The target, a thioesterase from Actinomycetes: MAIKKPGRWPFLPLPAGDGPVLLCLPYSGVGASSYRNWPRDLDGTLIRALQPPGRENRFREPRPATHREFSESLTGFLTELGDRPYGFFAHCGAVPYALDTAFHLQDRGLPLPRRIIASSWGPPDEGLYGPLNFVDLDRHDFVAEVRSMARKMGGEIPPEMAAMGAEILRHDQVVQRRYVYPAGRTVPVPVTVVGWSDDEIVPPDQVLHGWDRVAESDYRTLTGTHFAFLDCPPGLRSLLATALTPAG

The starting binder, a nanobody: QVQLQESGGGLVQPGGSLRLSCAASGFTLDDYFMYWVRQAPEKGLEWVSTIVPGTSETYYKESVKGRFTVSRDNAKNTLYLQMNSLKPEDAAQYYCATSQSLLGLLKEFYRGQGTQVTVSS

Here is the predicted structure of the unmutated complex.
Amino acid sequence: MAIKKPGRWPFLPLPAGDGPVLLCLPYSGVGASSYRNWPRDLDGTLIRALQPPGRENRFREPRPATHREFSESLTGFLTELGDRPYGFFAHCGAVPYALDTAFHLQDRGLPLPRRIIASSWGPPDEGLYGPLNFVDLDRHDFVAEVRSMARKMGGEIPPEMAAMGAEILRHDQVVQRRYVYPAGRTVPVPVTVVGWSDDEIVPPDQVLHGWDRVAESDYRTLTGTHFAFLDCPPGLRSLLATALTPAG
Amino acid sequence: QVQLQESGGGLVQPGGSLRLSCAASGFTLDDYFMYWVRQAPEKGLEWVSTIVPGTSETYYKESVKGRFTVSRDNAKNTLYLQMNSLKPEDAAQYYCATSQSLLGLLKEFYRGQGTQVTVSS
């Protein structure tokens, strides 16, 4: 019998305590390092980037083939939190993973996140978003895509290394296209929906409506492009600082 | 405290060989993407080689492929670059570097002080 050990889901150690934790899901094609410019703490809320199996320092572990495999692995870590409050932040293609995890937790009667912050993703019952979900997976130049992402993150990636990133990104699109929102279900936690004013990849007019059908939701518009979140700009910091505060 | 210390550079003739070493302290080398990068005078950093954490999988700049071999010794927490068939264009300051990111953005590397490789014709 092969027993999968719980992964190293929080990339940085989570110190003992009972204060709230915002768990940040990584952006497509990369891992926890996508949050390297984020603060580790914001007004008493700990911020911890999640490291999925198959990413960065977990490269030896098989990548989840479905959202449910991702959710099952993550749930192993989440049960170790006990009664500690937590929430999710997810951007673009990471949002369905946060949603599936919440439904999985609900189905198992396990503690739910206080809130999901869903950035640059439209109503999940209407389908998928972003152009990569609609390209021909066998003909799209994922090497060029990874190199473009690196330039937008302010750097360069060697072409020889881009091939590894391209395979990971392509795999993420294969998995994402399998996602189907469970018909008739309501997300079991409040969702803060964030649109970015200059987002040309998932424009805010695709994001900032329609979530009311599936969730108790509120909407925020922040200034910036699709990639502005990587630097945790002041508008996002303000939102995150109070995101897990109990409502009165 | 993270530290990387390169050694093993020197003067060689074209076609010669050198073996560079990089002693790492303050972290477990096998948990991170490890890189060799180099910088010739008045040029930017150039990626040379990568070894993938927890595996024996390696990547090389095309111009050094087949001539250079990156490896690590986990018991000594040390990274190596075996350089064979050296050419004048390989002359540079060589750095051992690490990054947490798969993308390996050159500006985000933490690196040591480097070791000089000189190839005289």

The site combined a methionine-rich stretch of target helices and loop, including Met153, Ile157, Pro158, Met161 and Met164, with loops bearing Phe11, Arg36, Glu56, Phe59 and Arg60. The nanobody, numbered here sequentially, met it with all three CDRs and with framework residues Trp47 and Glu62. All structures and effects on binding were computed, not measured. Each candidate was made from the best design so far, the incumbent, and compared with it.

## Candidate 1: L102P and G104R

In CDR3, Leu102 had rested against target Met164 and Ile168, while Gly104 only grazed target Glu156 and Pro158. With L102P and G104R the modelled interface improved, and both were kept. Pro102 made only light contacts, but Arg104 hydrogen-bonded to the target backbone at Met153 and Gly154. Those bonds may have outweighed its closeness to the like-charged target Arg36, although neither mutation was tested alone.

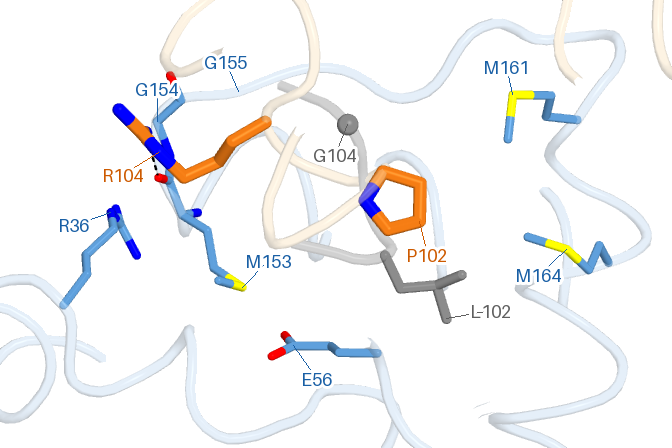
L102P and G104R near target Arg36, Met153, Gly154 and Met164, with old side chains gray, new ones orange and target residues blue. Each close-up shows one of several predicted models, with close polar atoms joined by dashes; the text goes by what most predictions agree on, which may be fewer bonds.

## Candidate 2: L105I

L105I changed a CDR3 leucine that now only brushed target Glu156 and Pro158. The modelled interface improved, making this the incumbent. Ile105 settled against target Pro158 and Met161, suggesting that branching nearer the backbone suited this nonpolar patch.

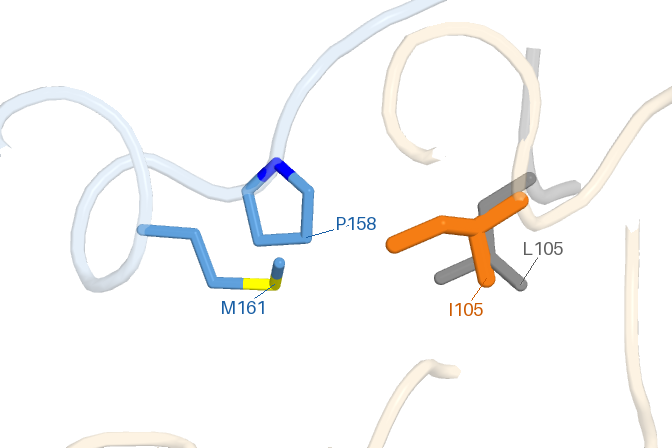
L105I beside target Pro158 and Met161.

## Candidate 3: Y59W

Y59W enlarged a CDR2 ring that lay against target Met161 and Met164. The candidate was dropped because the modelled interface deteriorated sharply. Trp59 touched target Ala163 and Met164 but left Met161, and binder Gln100 lost its hydrogen bond to target Glu56. The bulkier indole probably disturbed the fit well beyond its own position.

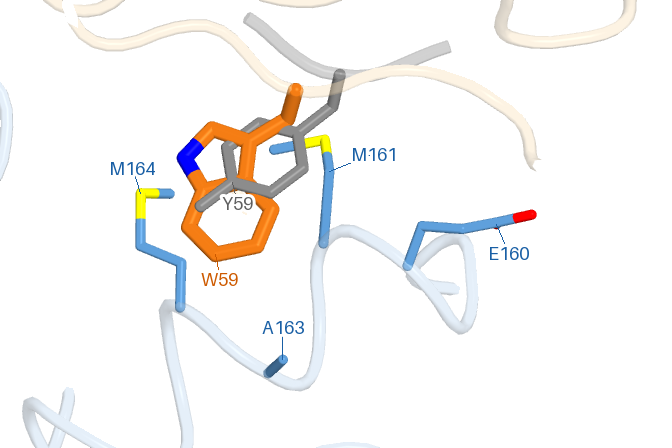
Y59W with target Met161, Ala163 and Met164.

## Candidate 4: D30E

Asp30 of CDR1, salt-bridged to target Arg60, was lengthened by D30E. The modelled interface was essentially unchanged, and the incumbent stayed. Glu30 preserved the bridge and added packing against the same arginine, apparently to little benefit.

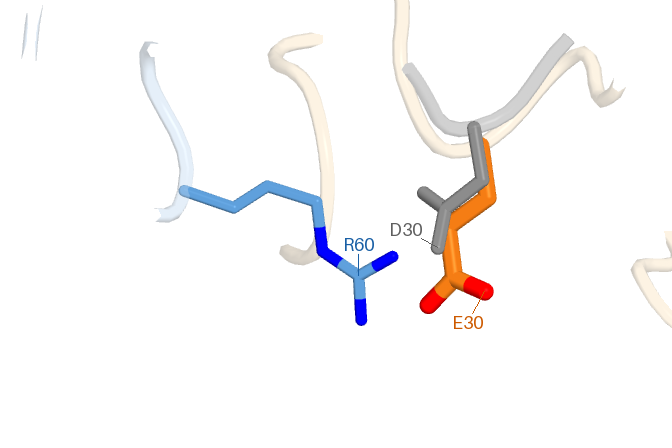
D30E beside target Arg60.

## Candidate 5: L103D

L103D replaced a CDR3 leucine that sat among target Met149, Ala150 and Ile157 and shared a backbone hydrogen bond with target Glu156. A large deterioration of the modelled interface followed, so leucine remained. Asp103 made only glancing contacts and lost that bond. A carboxylate is costly to strip of water, and these nonpolar neighbours presumably offered nothing in return.

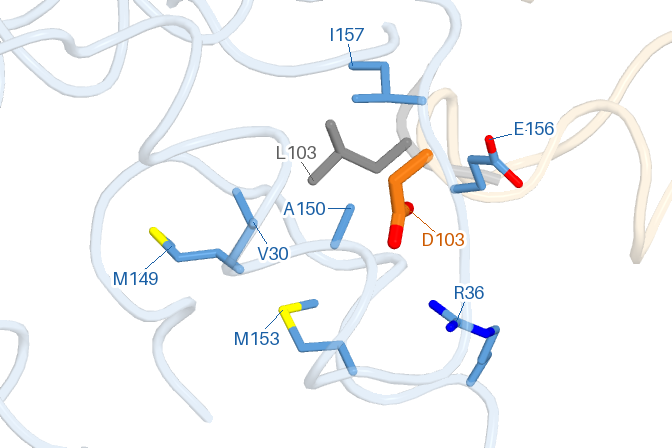
L103D among target Met149, Ala150, Glu156 and Ile157.

## Candidate 6: F33Y and E57I

F33Y altered a CDR1 residue touching target Phe59 and Met164, and E57I a CDR2 residue with no steady partner. Together they made the modelled interface deteriorate, and neither was kept. Tyr33 turned to target Glu56, Ile57 met target Phe59, and binder Asp30 and Asp31 lost their salt bridges to target Arg60. The ring's departure from its hydrophobic partners may have mattered, but the mutations' effects could not be separated.

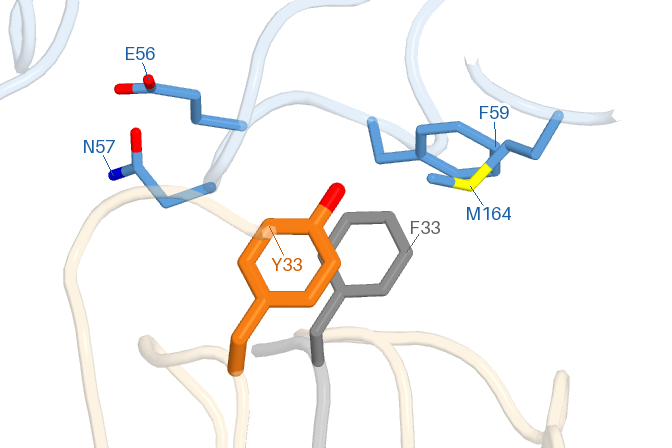
F33Y with target Glu56, Asn57, Phe59 and Met164.

## Candidate 7: F109D

F109D put an acid in place of a CDR3 phenylalanine that had no lasting target contact. The result was an improved modelled interface and a new incumbent. Asp109 found no steady partner either. Elsewhere, binder Phe33 traded target Phe59 for Glu56, binder Pro53 and Thr55 reached target Asn57 and Arg60 respectively, and binder Asp30 and Asp31 gave up their salt bridges. The benefit may have been indirect, as the contacts did not clearly explain it.

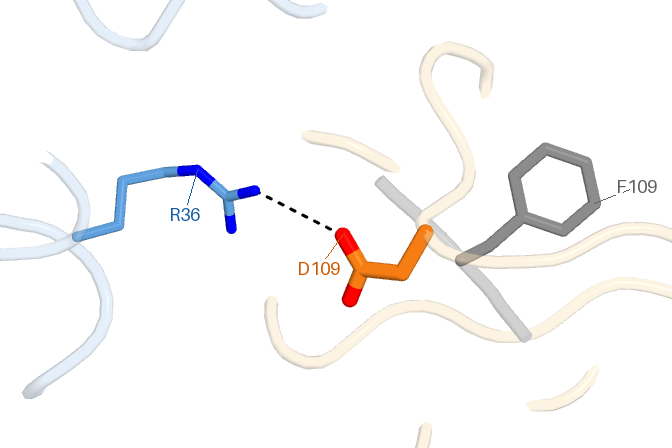
F109D with target Arg36.

## Candidate 8: G26Y and Q100S

G26Y changed a CDR1 glycine lacking steady contacts. Q100S shortened a CDR3 glutamine that lay against target Phe11, Ser33 and Glu56 and hydrogen-bonded to the last. The modelled interface deteriorated, and the pair was discarded. Tyr26 reached target Ala2 and Ile3, whereas Ser100 scarcely met the glutamine's partners. The loss at position 100 plausibly outweighed the gain, though neither mutation was isolated.

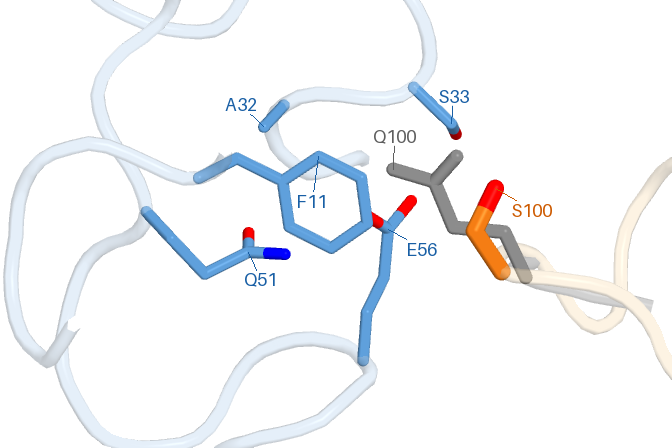
Q100S near target Phe11, Ser33 and Glu56.

## Candidate 9: Y110D

Tyr110 of CDR3 had no persistent contact with the target. Under Y110D the modelled interface deteriorated severely, and tyrosine was retained. Asp110 also lacked a partner, yet binder Gln100 lost its hold on target Phe11 and Glu56. Direct contacts offered no explanation; the tyrosine may have supported the shape of CDR3.

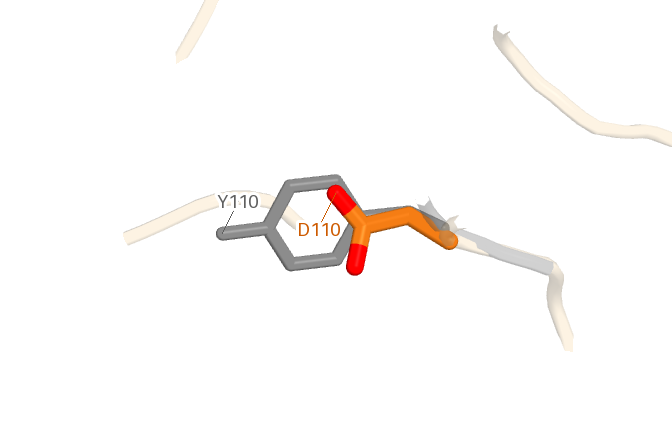
Y110D, with the old binder laid onto the new pose and no target residue near enough to draw.

## Candidate 10: Q100E

Q100E exchanged amide for carboxylate in the binder side chain touching target Phe11, Ser33 and Glu56. The incumbent stood, as the modelled interface deteriorated. Of those partners Glu100 kept only Ser33. Although similar in size to glutamine, charged glutamate could not donate a hydrogen bond to target Glu56 and was probably repelled by it.

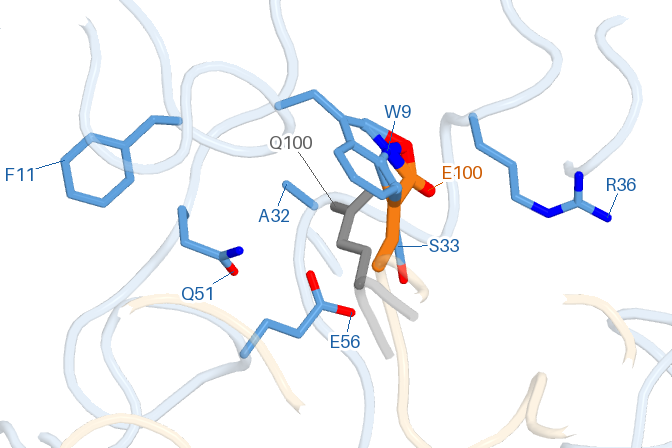
Q100E near target Phe11, Ser33, Arg36 and Glu56.

## Candidate 11: S101Y and R104H

S101Y enlarged a CDR3 serine that skimmed target Ser33 and Glu56, while R104H replaced the arginine lying along target Arg36 and bonded to the backbone of target Met153. The modelled interface deteriorated greatly, and both were rejected. Tyr101 contacted target Phe11, Ala32, Ser33 and Arg36, and His104 met target Ala150 and Met153, but the nanobody shifted and its Gln100 lost the hydrogen bond. Crowding by tyrosine, removal of arginine or both could have been responsible.

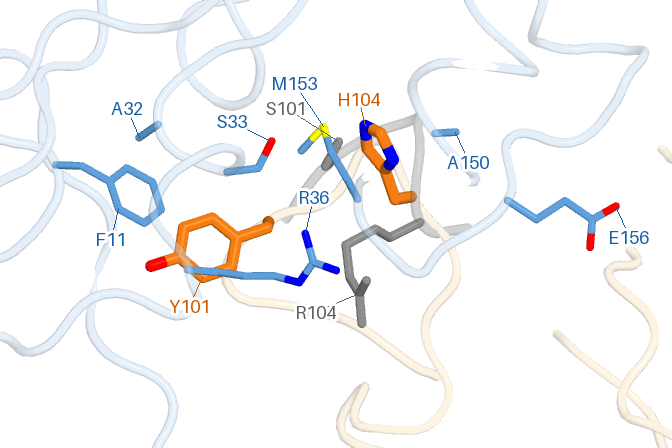
S101Y and R104H with target Phe11, Ser33, Arg36, Ala150 and Met153.

## Candidate 12: T50R

T50R introduced a long, charged side chain where Thr50 of CDR2 rested against target Met161. Deterioration of the modelled interface was severe, and threonine stayed. The nanobody could not be placed reliably, so no new contacts could be assigned. Arginine was probably too large and polar for the space beside the methionine.

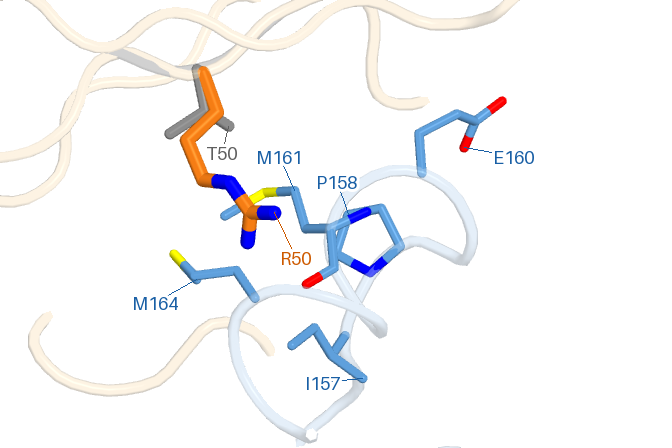
T50R laid onto the earlier design's pose, near target Pro158, Glu160, Met161 and Met164.

## Candidate 13: S101K

Binder Ser101, in faint contact with target Ser33 and Glu56, underwent the mutation S101K. The modelled interface deteriorated steeply, leaving the incumbent in place. Lys101 formed a salt bridge with target Asp231, but the nanobody moved and its Gln100 parted from target Phe11 and Ser33. Together with the tyrosine candidate, this suggested that the original pose had little room for a large residue here.

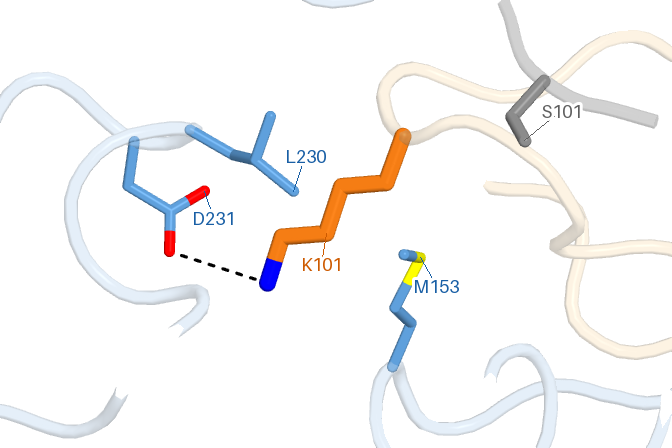
S101K near target Met153, Leu230 and Asp231, with the old binder laid onto the new pose.

## Candidate 14: G54R and Q100H

G54R replaced a CDR2 glycine grazing target Arg60, and Q100H the glutamine engaging target Phe11, Ser33 and Glu56. The pair caused the modelled interface to deteriorate heavily and was set aside. Arg54 made only marginal contacts; His100 kept target Phe11 and Ser33 but lost Glu56. That loss echoed the other replacements of Gln100, although removing a flexible glycine may also have contributed.

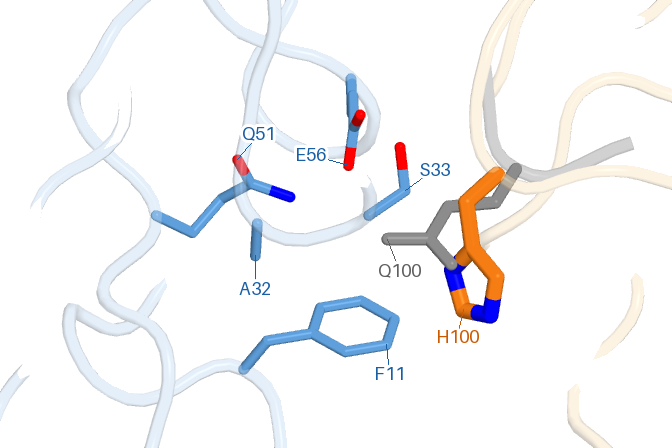
Q100H beside target Phe11, Ser33 and Glu56.

## Candidate 15: L103F

L103F placed a ring where binder Leu103 now nestled among target Val30, Met149, Ala150 and Ile157. The modelled interface held about level, and leucine was kept. Phe103 preserved the backbone bond to target Glu156 and exchanged target Met149 for Val146 and Met153. The pocket seemed to tolerate extra hydrophobic bulk without rewarding it.

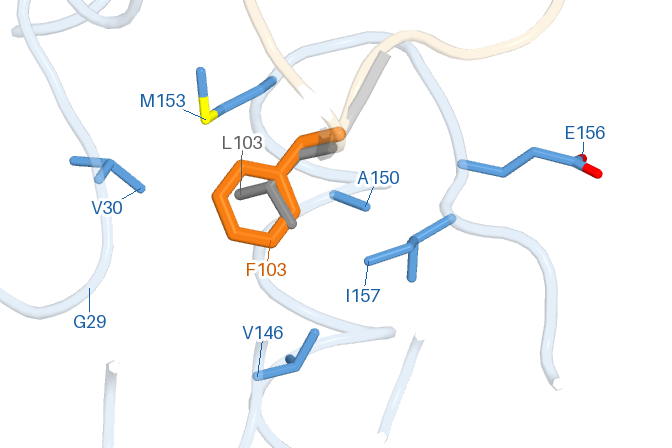
L103F among target Val30, Val146, Ala150, Met153 and Ile157.

## What the predictions favored

The best design carried L102P, G104R, L105I and F109D, and its confidently modelled interface was greatly improved over the start.

Its sequence: QVQLQESGGGLVQPGGSLRLSCAASGFTLDDYFMYWVRQAPEKGLEWVSTIVPGTSETYYKESVKGRFTVSRDNAKNTLYLQMNSLKPEDAAQYYCATSQSPLRILKEDYRGQGTQVTVSS

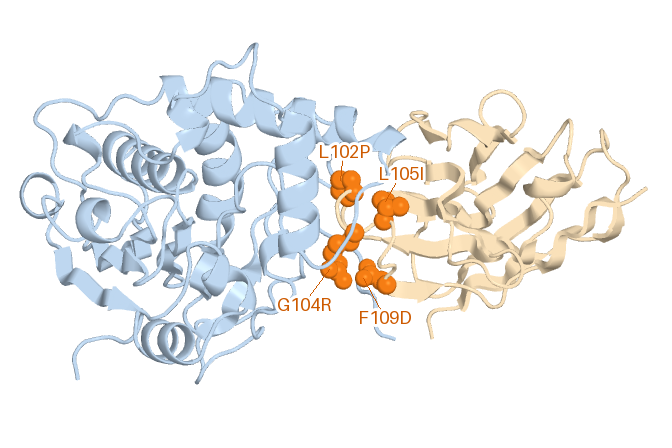
The final complex, with the target pale blue, the binder pale orange and side chains differing from the start as orange spheres.

The predictions favored a CDR3 combining hydrophobic fit with hydrogen bonds to the target backbone. Binder position 103 suited leucine or phenylalanine, and 105 suited isoleucine against target Pro158, with both positions bonding to the backbone of target Glu156. Pro102 and Arg104 were favored as a pair. At 100, glutamine was preferred, probably for its hydrogen bond to target Glu56. Outside CDR3, binder Trp47, a compact Thr50 and Tyr59 covered target Met161.

Disfavored binder changes included acids at 100 or 103, large side chains at 101, arginine at 50 and tryptophan at 59. Residues without steady target contacts mattered too, since aspartate was favored at 109 but strongly disfavored in place of Tyr110. Where a change shifted the nanobody's pose, even a new salt bridge or added packing did not rescue predicted binding.